# Tuning a minibinder against a SegE-like GIY-YIG domain

The surface covered by this binder was a tyrosine-rich helix and the neighbouring loops toward the target's C-terminus. The target was a putative endonuclease SegE-like GIY-YIG domain-containing protein from Acetobacteraceae, possibly just one domain of it, and the binder was a 78-residue helical miniprotein.

Target sequence: MDWKHGNTLYAPGTEVAIVYKMTFNGYWYIGKKQIVSSSGKTTNWKSYYGSGKRWLKHIEGNEALVSREVLYLCANKVESTYYENYELYSRHAIFQEKSLNDNVAMTANRRNTKNFKNKPETL

Starting binder: SEAEQFFKELMELAELFYKYAPKEDRVSDEEFIKMYFTVKFLRDYGMSDKEIAKLKGKKYAKFLKYLEKAEKEFKKLQ

The two are predicted to dock like this:
Amino acid sequence: MDWKHGNTLYAPGTEVAIVYKMTFNGYWYIGKKQIVSSSGKTTNWKSYYGSGKRWLKHIEGNEALVSREVLYLCANKVESTYYENYELYSRHAIFQEKSLNDNVAMTANRRNTKNFKNKPETL
Amino acid sequence: SEAEQFFKELMELAELFYKYAPKEDRVSDEEFIKMYFTVKFLRDYGMSDKEIAKLKGKKYAKFLKYLEKAEKEFKKLQ
């Protein structure tokens, strides 16, 4: 499906990058995407469906049915890095069965959650 | 928003971190954010800074040393 921002079709403005949430069949994936490359050229954002291996396998052959939602318009890579991590953190992604994100930040990942003394109660 | 306010505070904290970190131990703003969220996740899920340093190794042990100094100063400025 086409990219949406709020209730409207997304069209690039002045932002360099976006933070997004994709959903298919109840599973979701959060990431960031450059709209404009470091060289100033428009990227493949319109045909982009994420980058995670589990996510891409999950949606394979069904891209037309994938919901693509812009969460944040970002002026630079610092902003997109912040908002991506904020969304993964605040949603407790590595604890969610329905999340296909495997990591939060650099190394807090799903396989390490058994070592945590505190876990999100309401997921 | 809460997300925007936290971002502003995090960037203020990063400036304090750079004050304490010697030149060879400094990181970009982007890397600071990644390392900070890693620490925040592990702390919020019950790990002490000592446990995090043991798990993550020397780079994070140094990061936590400077971060703890920066956090102490940040609280004084509040």

The binder's first two helices lay against the target helix carrying V78, Y82, Y86 and Y89, and the end of its second helix reached the loop around target F116. All structures and binding outcomes here are computer predictions, with nothing measured. Each mutant was made from the running best and compared with it.

## 1. I33M

Swapping isoleucine for methionine in the binder's second helix was predicted to be harmful. I33 had packed against target V78, T81 and Y82, and methionine no longer reached T81. Elsewhere, binder F7 lost target Y83, Y45 stopped packing on N118, and T38 traded its hydrogen bond to the M106 backbone for contact with T107. A compact, branched side chain probably filled this spot better than a flexible one.

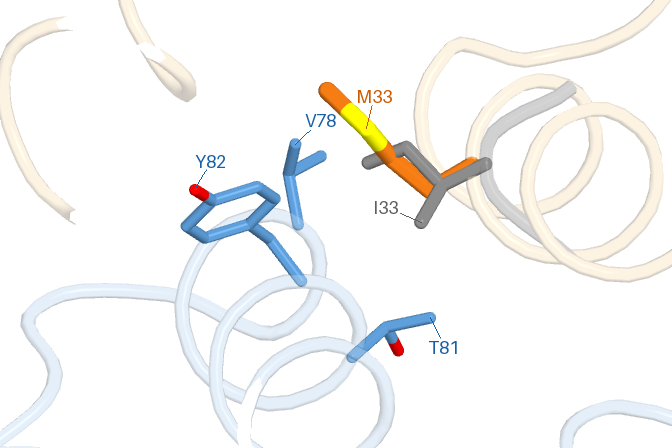
I33M beside target V78, T81 and Y82, with the old side chain in gray, the new one in orange and target residues in blue. In every panel, a dashed line is a polar contact in that particular model; the text counts only contacts that most of the models share.

## 2. F7H

Histidine at position 7, in the first helix, ranked far worse. F7 had spread across target V78, E79, Y82 and Y83. Histidine kept only Y82, including the backbone hydrogen bond to it. The smaller, more polar ring was likely a poor cover for this largely hydrophobic patch.

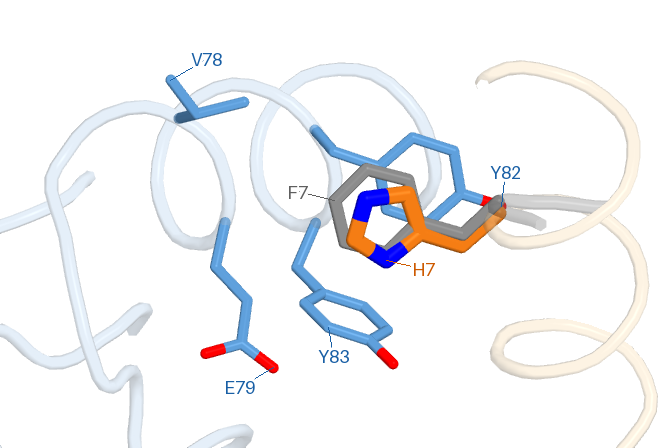
F7H with target V78, E79, Y82 and Y83.

## 3. Y45T

Y45T, at the end of the second helix, was predicted to be harmless, ranking about level with the running best. Tyrosine had hydrogen-bonded to target H92 and packed on F95, F116, N118 and P120. Of these side-chain contacts, threonine kept only F116. The backbone-to-backbone hydrogen bonds with target K117 and N118 survived, however, and another backbone bond to N118 appeared. The main chain may have mattered more here than the ring.

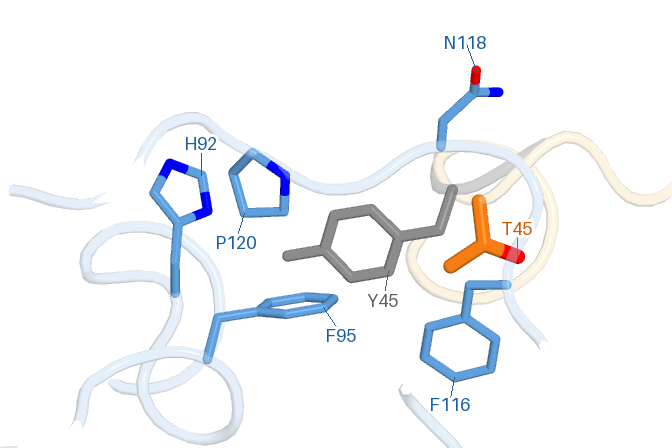
Y45T with target H92, F95, F116, N118 and P120.

## 4. A14I

The first-helix mutation A14I underperformed in silico. Neither residue made steady contact with the target, yet binder F7 lost target Y83 and binder T38 lost its hydrogen bond to the M106 backbone. The bulkier isoleucine may have nudged the binder's helices out of position.

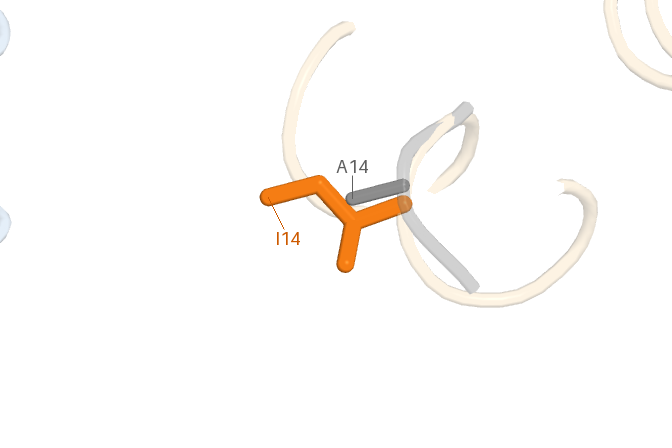
A14I, with no target residue close enough to draw.

## 5. F41L

F41L, in the second helix, ranked better and became the running best. Phenylalanine had packed against target Y89, I94, V104 and A108, and leucine kept them all while adding F116. Binder T38 moved its hydrogen bond from the M106 backbone to T107, and Y45 picked up target K119. In exchange, binder K34 lost M106 and K56 lost its hydrogen bond to T107. The smaller aliphatic side chain seemed to settle more comfortably into this hydrophobic pocket.

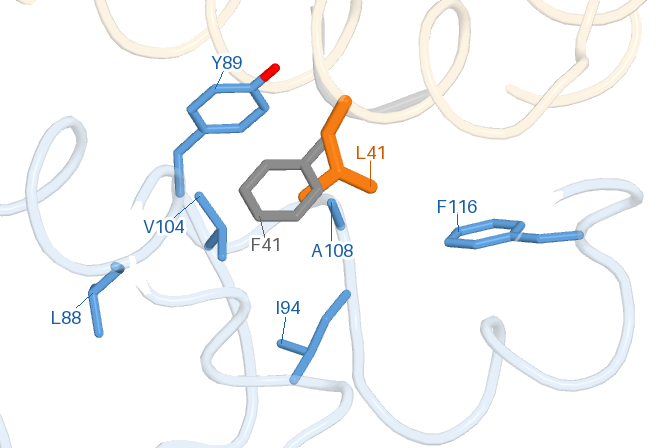
F41L among target L88, Y89, I94, V104, A108 and F116.

## 6. D49N

Adding D49N to the F41L design left the ranking about the same, so it was not kept. This third-helix position made no steady target contact with either side chain, which probably explains why removing its charge mattered so little.

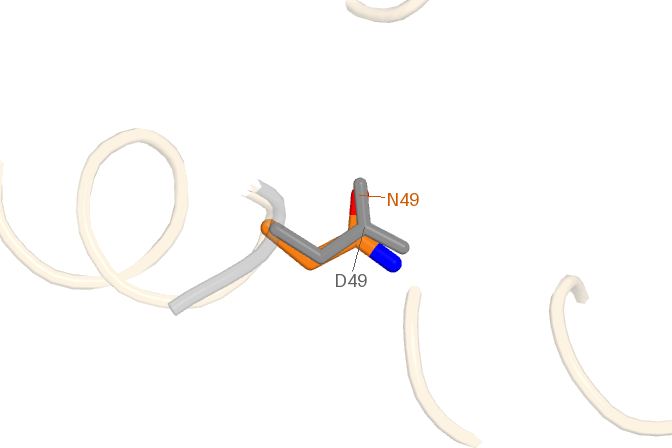
D49N, with no target residue near enough to show.

## 7. K56A

K56A, also in the third helix, was expected neither to help nor to hurt. By now the lysine only grazed target T107, and alanine made no steady contact. Binder K34 regained target M106 and Y60 met T107, while T38 lost its hydrogen bond to T107 and L41 lost V104. These shifts may simply have cancelled out.

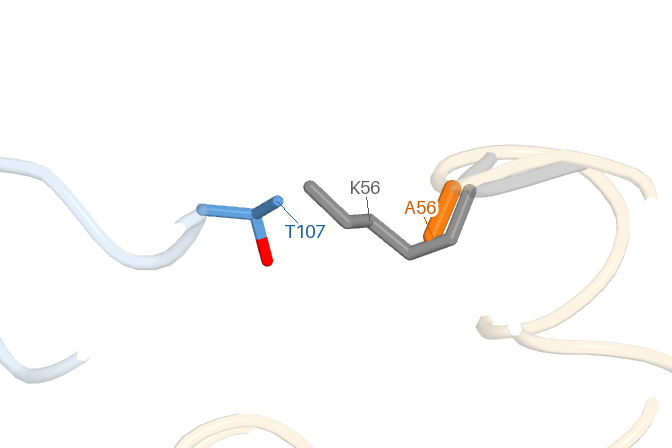
K56A near target T107.

## 8. E30L

Replacing E30 in the second helix with leucine was predicted to be very harmful. The glutamate had formed a salt bridge with target K32 and both hydrogen-bonded to and packed on T81. Leucine can supply neither the charge nor the hydrogen bond, and the mutant could not be placed reliably on the target. That suggested E30 was a polar anchor.

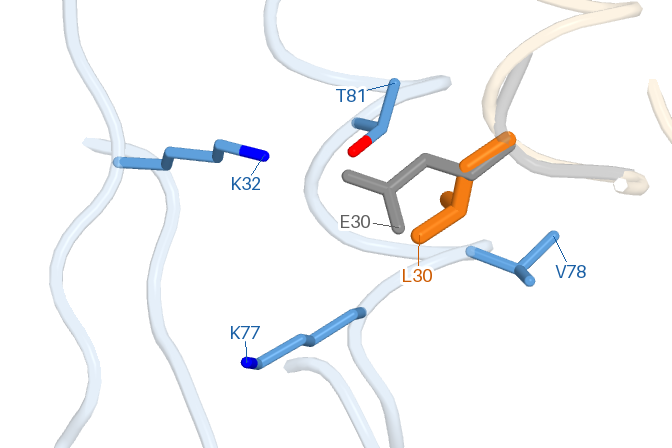
E30L laid onto the earlier design's pose, with target K32, K77, V78 and T81.

## 9. F7W

Tryptophan at position 7 ranked worse. It retained phenylalanine's contacts with target V78, E79 and Y82, along with the backbone hydrogen bond, but lost Y83. Since the smaller histidine had also fallen short, this site appeared to need a close fit, and extra ring area was no substitute.

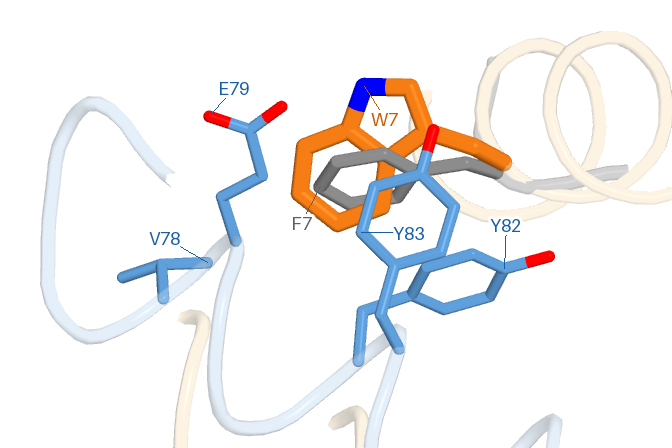
F7W against target V78, E79, Y82 and Y83.

## 10. L10K

L10K, in the first helix, underperformed badly in silico. Leucine had rested on target Y82, and with lysine there was no trustworthy binding pose. A charge probably suited neither the hydrophobic cluster around that tyrosine nor the packing between the binder's own helices.

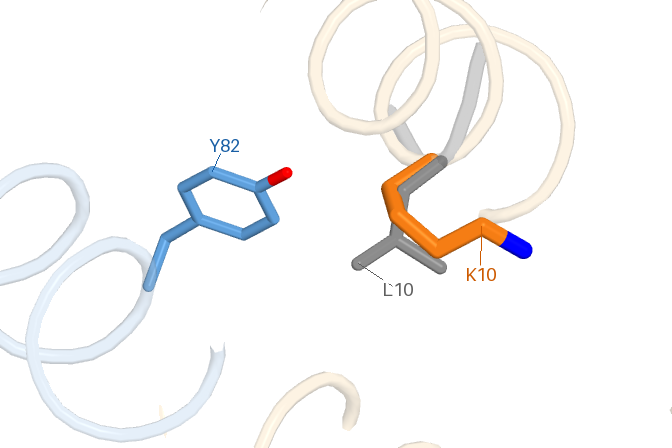
L10K superimposed on the earlier design's pose, beside target Y82.

## 11. F6W

Enlarging F6 in the first helix to tryptophan was predicted to be harmless but brought no clear gain. Both rings packed on target Y82 and Y86, and binder K40 gained a hydrogen bond to Y89. This position apparently had room for a larger aromatic. The running best still carried only F41L.

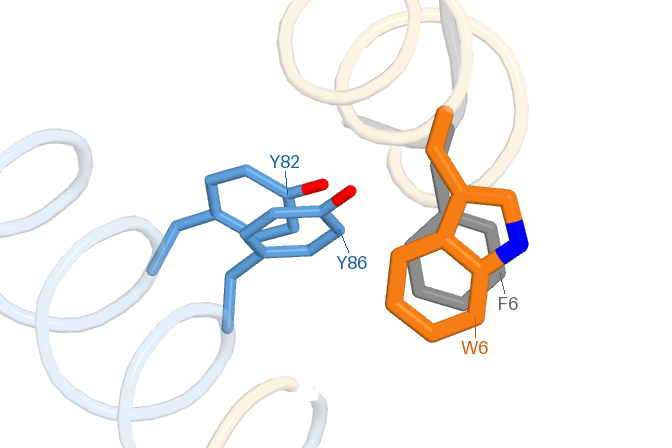
F6W with target Y82 and Y86.

## 12. F7I

F7I was expected to hurt a great deal. Where phenylalanine had spanned target V78, E79, Y82 and Y83, isoleucine left the binder's placement uncertain. Hydrophobicity alone did not seem sufficient. Taken with histidine and tryptophan, the result pointed to a need for a flat, nonpolar ring of phenylalanine's size.

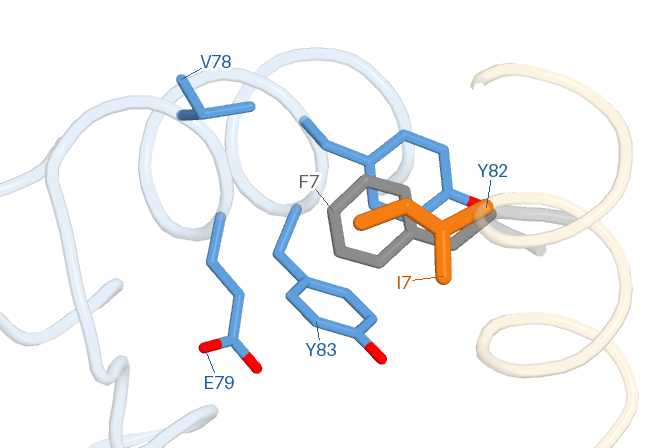
F7I overlaid on the earlier design's pose, with target V78, E79, Y82 and Y83.

## 13. F6P

Proline at position 6 ranked much worse. It only brushed target Y82 and lost the contact phenylalanine had made with Y86. Unlike tryptophan, proline offers no aromatic surface, and it also tends to distort helices. Either effect could have contributed.

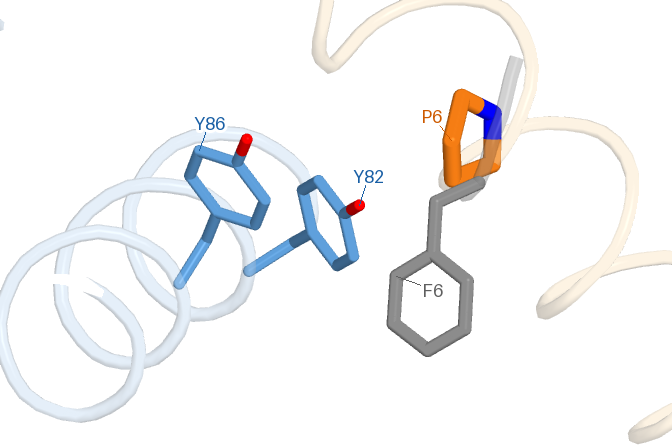
F6P beside target Y82 and Y86.

## 14. K40L

The second-helix mutation K40L was predicted to be harmful. Leucine packed on target Y89 just as lysine had, so the local contacts did not explain the drop. Further along, binder Y45 lost its hydrogen bond to target H92 and its contact with K119. Those losses were not a convincing cause either, given how well Y45T had been tolerated.

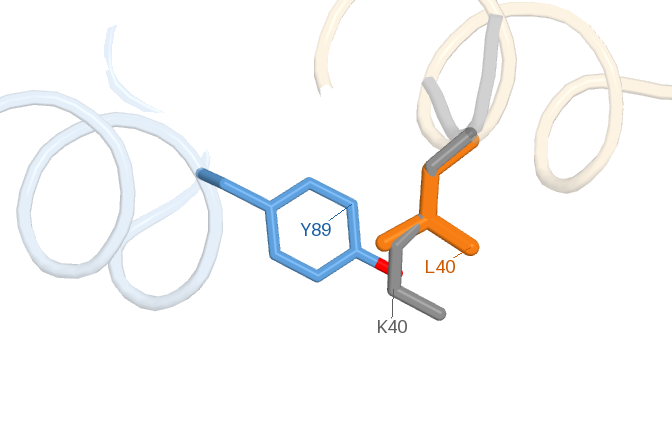
K40L next to target Y89.

## 15. F37W

F37W, midway along the second helix, ranked far worse. Tryptophan touched the same target residues as phenylalanine: Y82, N85, Y86 and Y89. Around it, though, binder F6 lost Y86 and L41 lost I94 and F116. The larger ring probably acted as a wedge, holding its neighbours away from the target.

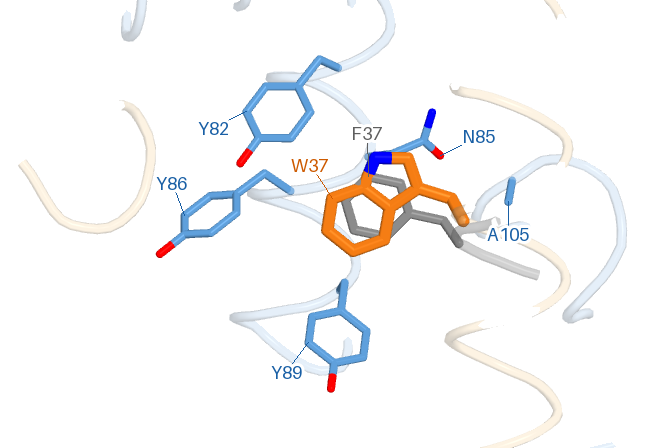
F37W among target Y82, N85, Y86, Y89 and A105.

## 16. L42F

L42F, in the second helix, outperformed the running best in silico and was kept. Leucine had touched only target F116, whereas phenylalanine also reached A108 and N112. Binder K34 gained target A105, T38 gained A108 and M47 gained F116, although L41 gave up A108. The ring likely filled space that leucine had left open beside the target's own phenylalanine.

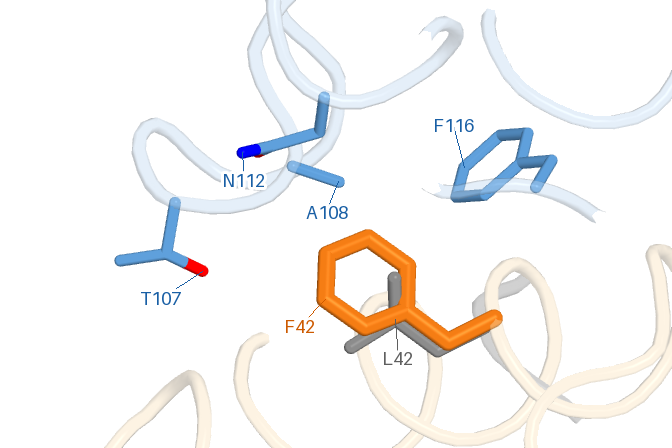
L42F with target T107, A108, N112 and F116.

## What this target wants from a binder

The best design overall combined F41L and L42F, and it ranked far better than the start, with a confidently predicted interface.

Final binder: SEAEQFFKELMELAELFYKYAPKEDRVSDEEFIKMYFTVKLFRDYGMSDKEIAKLKGKKYAKFLKYLEKAEKEFKKLQ

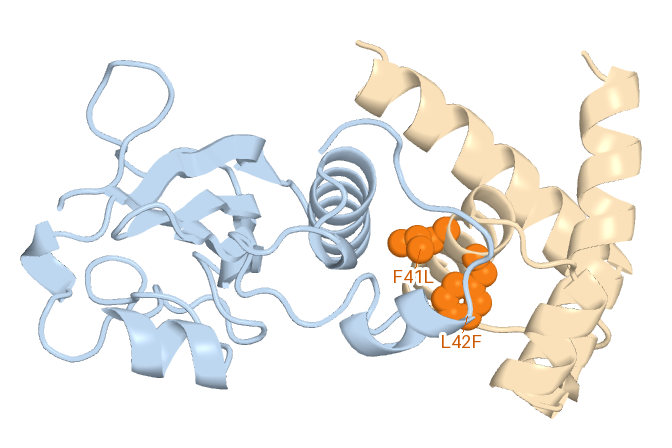
The final complex, with the target in pale blue, the binder in pale orange and the side chains changed from the start as orange spheres.

The predictions favored a closely fitted hydrophobic cluster around target Y82, built from binder F6, F7, L10, I33 and F37. Phenylalanine did best among the residues tried at 7 and 37, as did isoleucine at 33, while position 6 accepted either phenylalanine or tryptophan. Beside this cluster, they favored glutamate at 30, paired with target K32 and T81.

Toward target F116, the preferred arrangement was leucine at 41, in the pocket lined by target Y89, I94 and V104, with phenylalanine at 42. Position 45 tolerated a much smaller side chain with its backbone still bonded to target K117 and N118, and positions 49 and 56 were indifferent to the mutations tried.

The models argued against a charge at 10, proline at 6, extra bulk at 7, 14 or 37, and leucine in place of E30 or K40.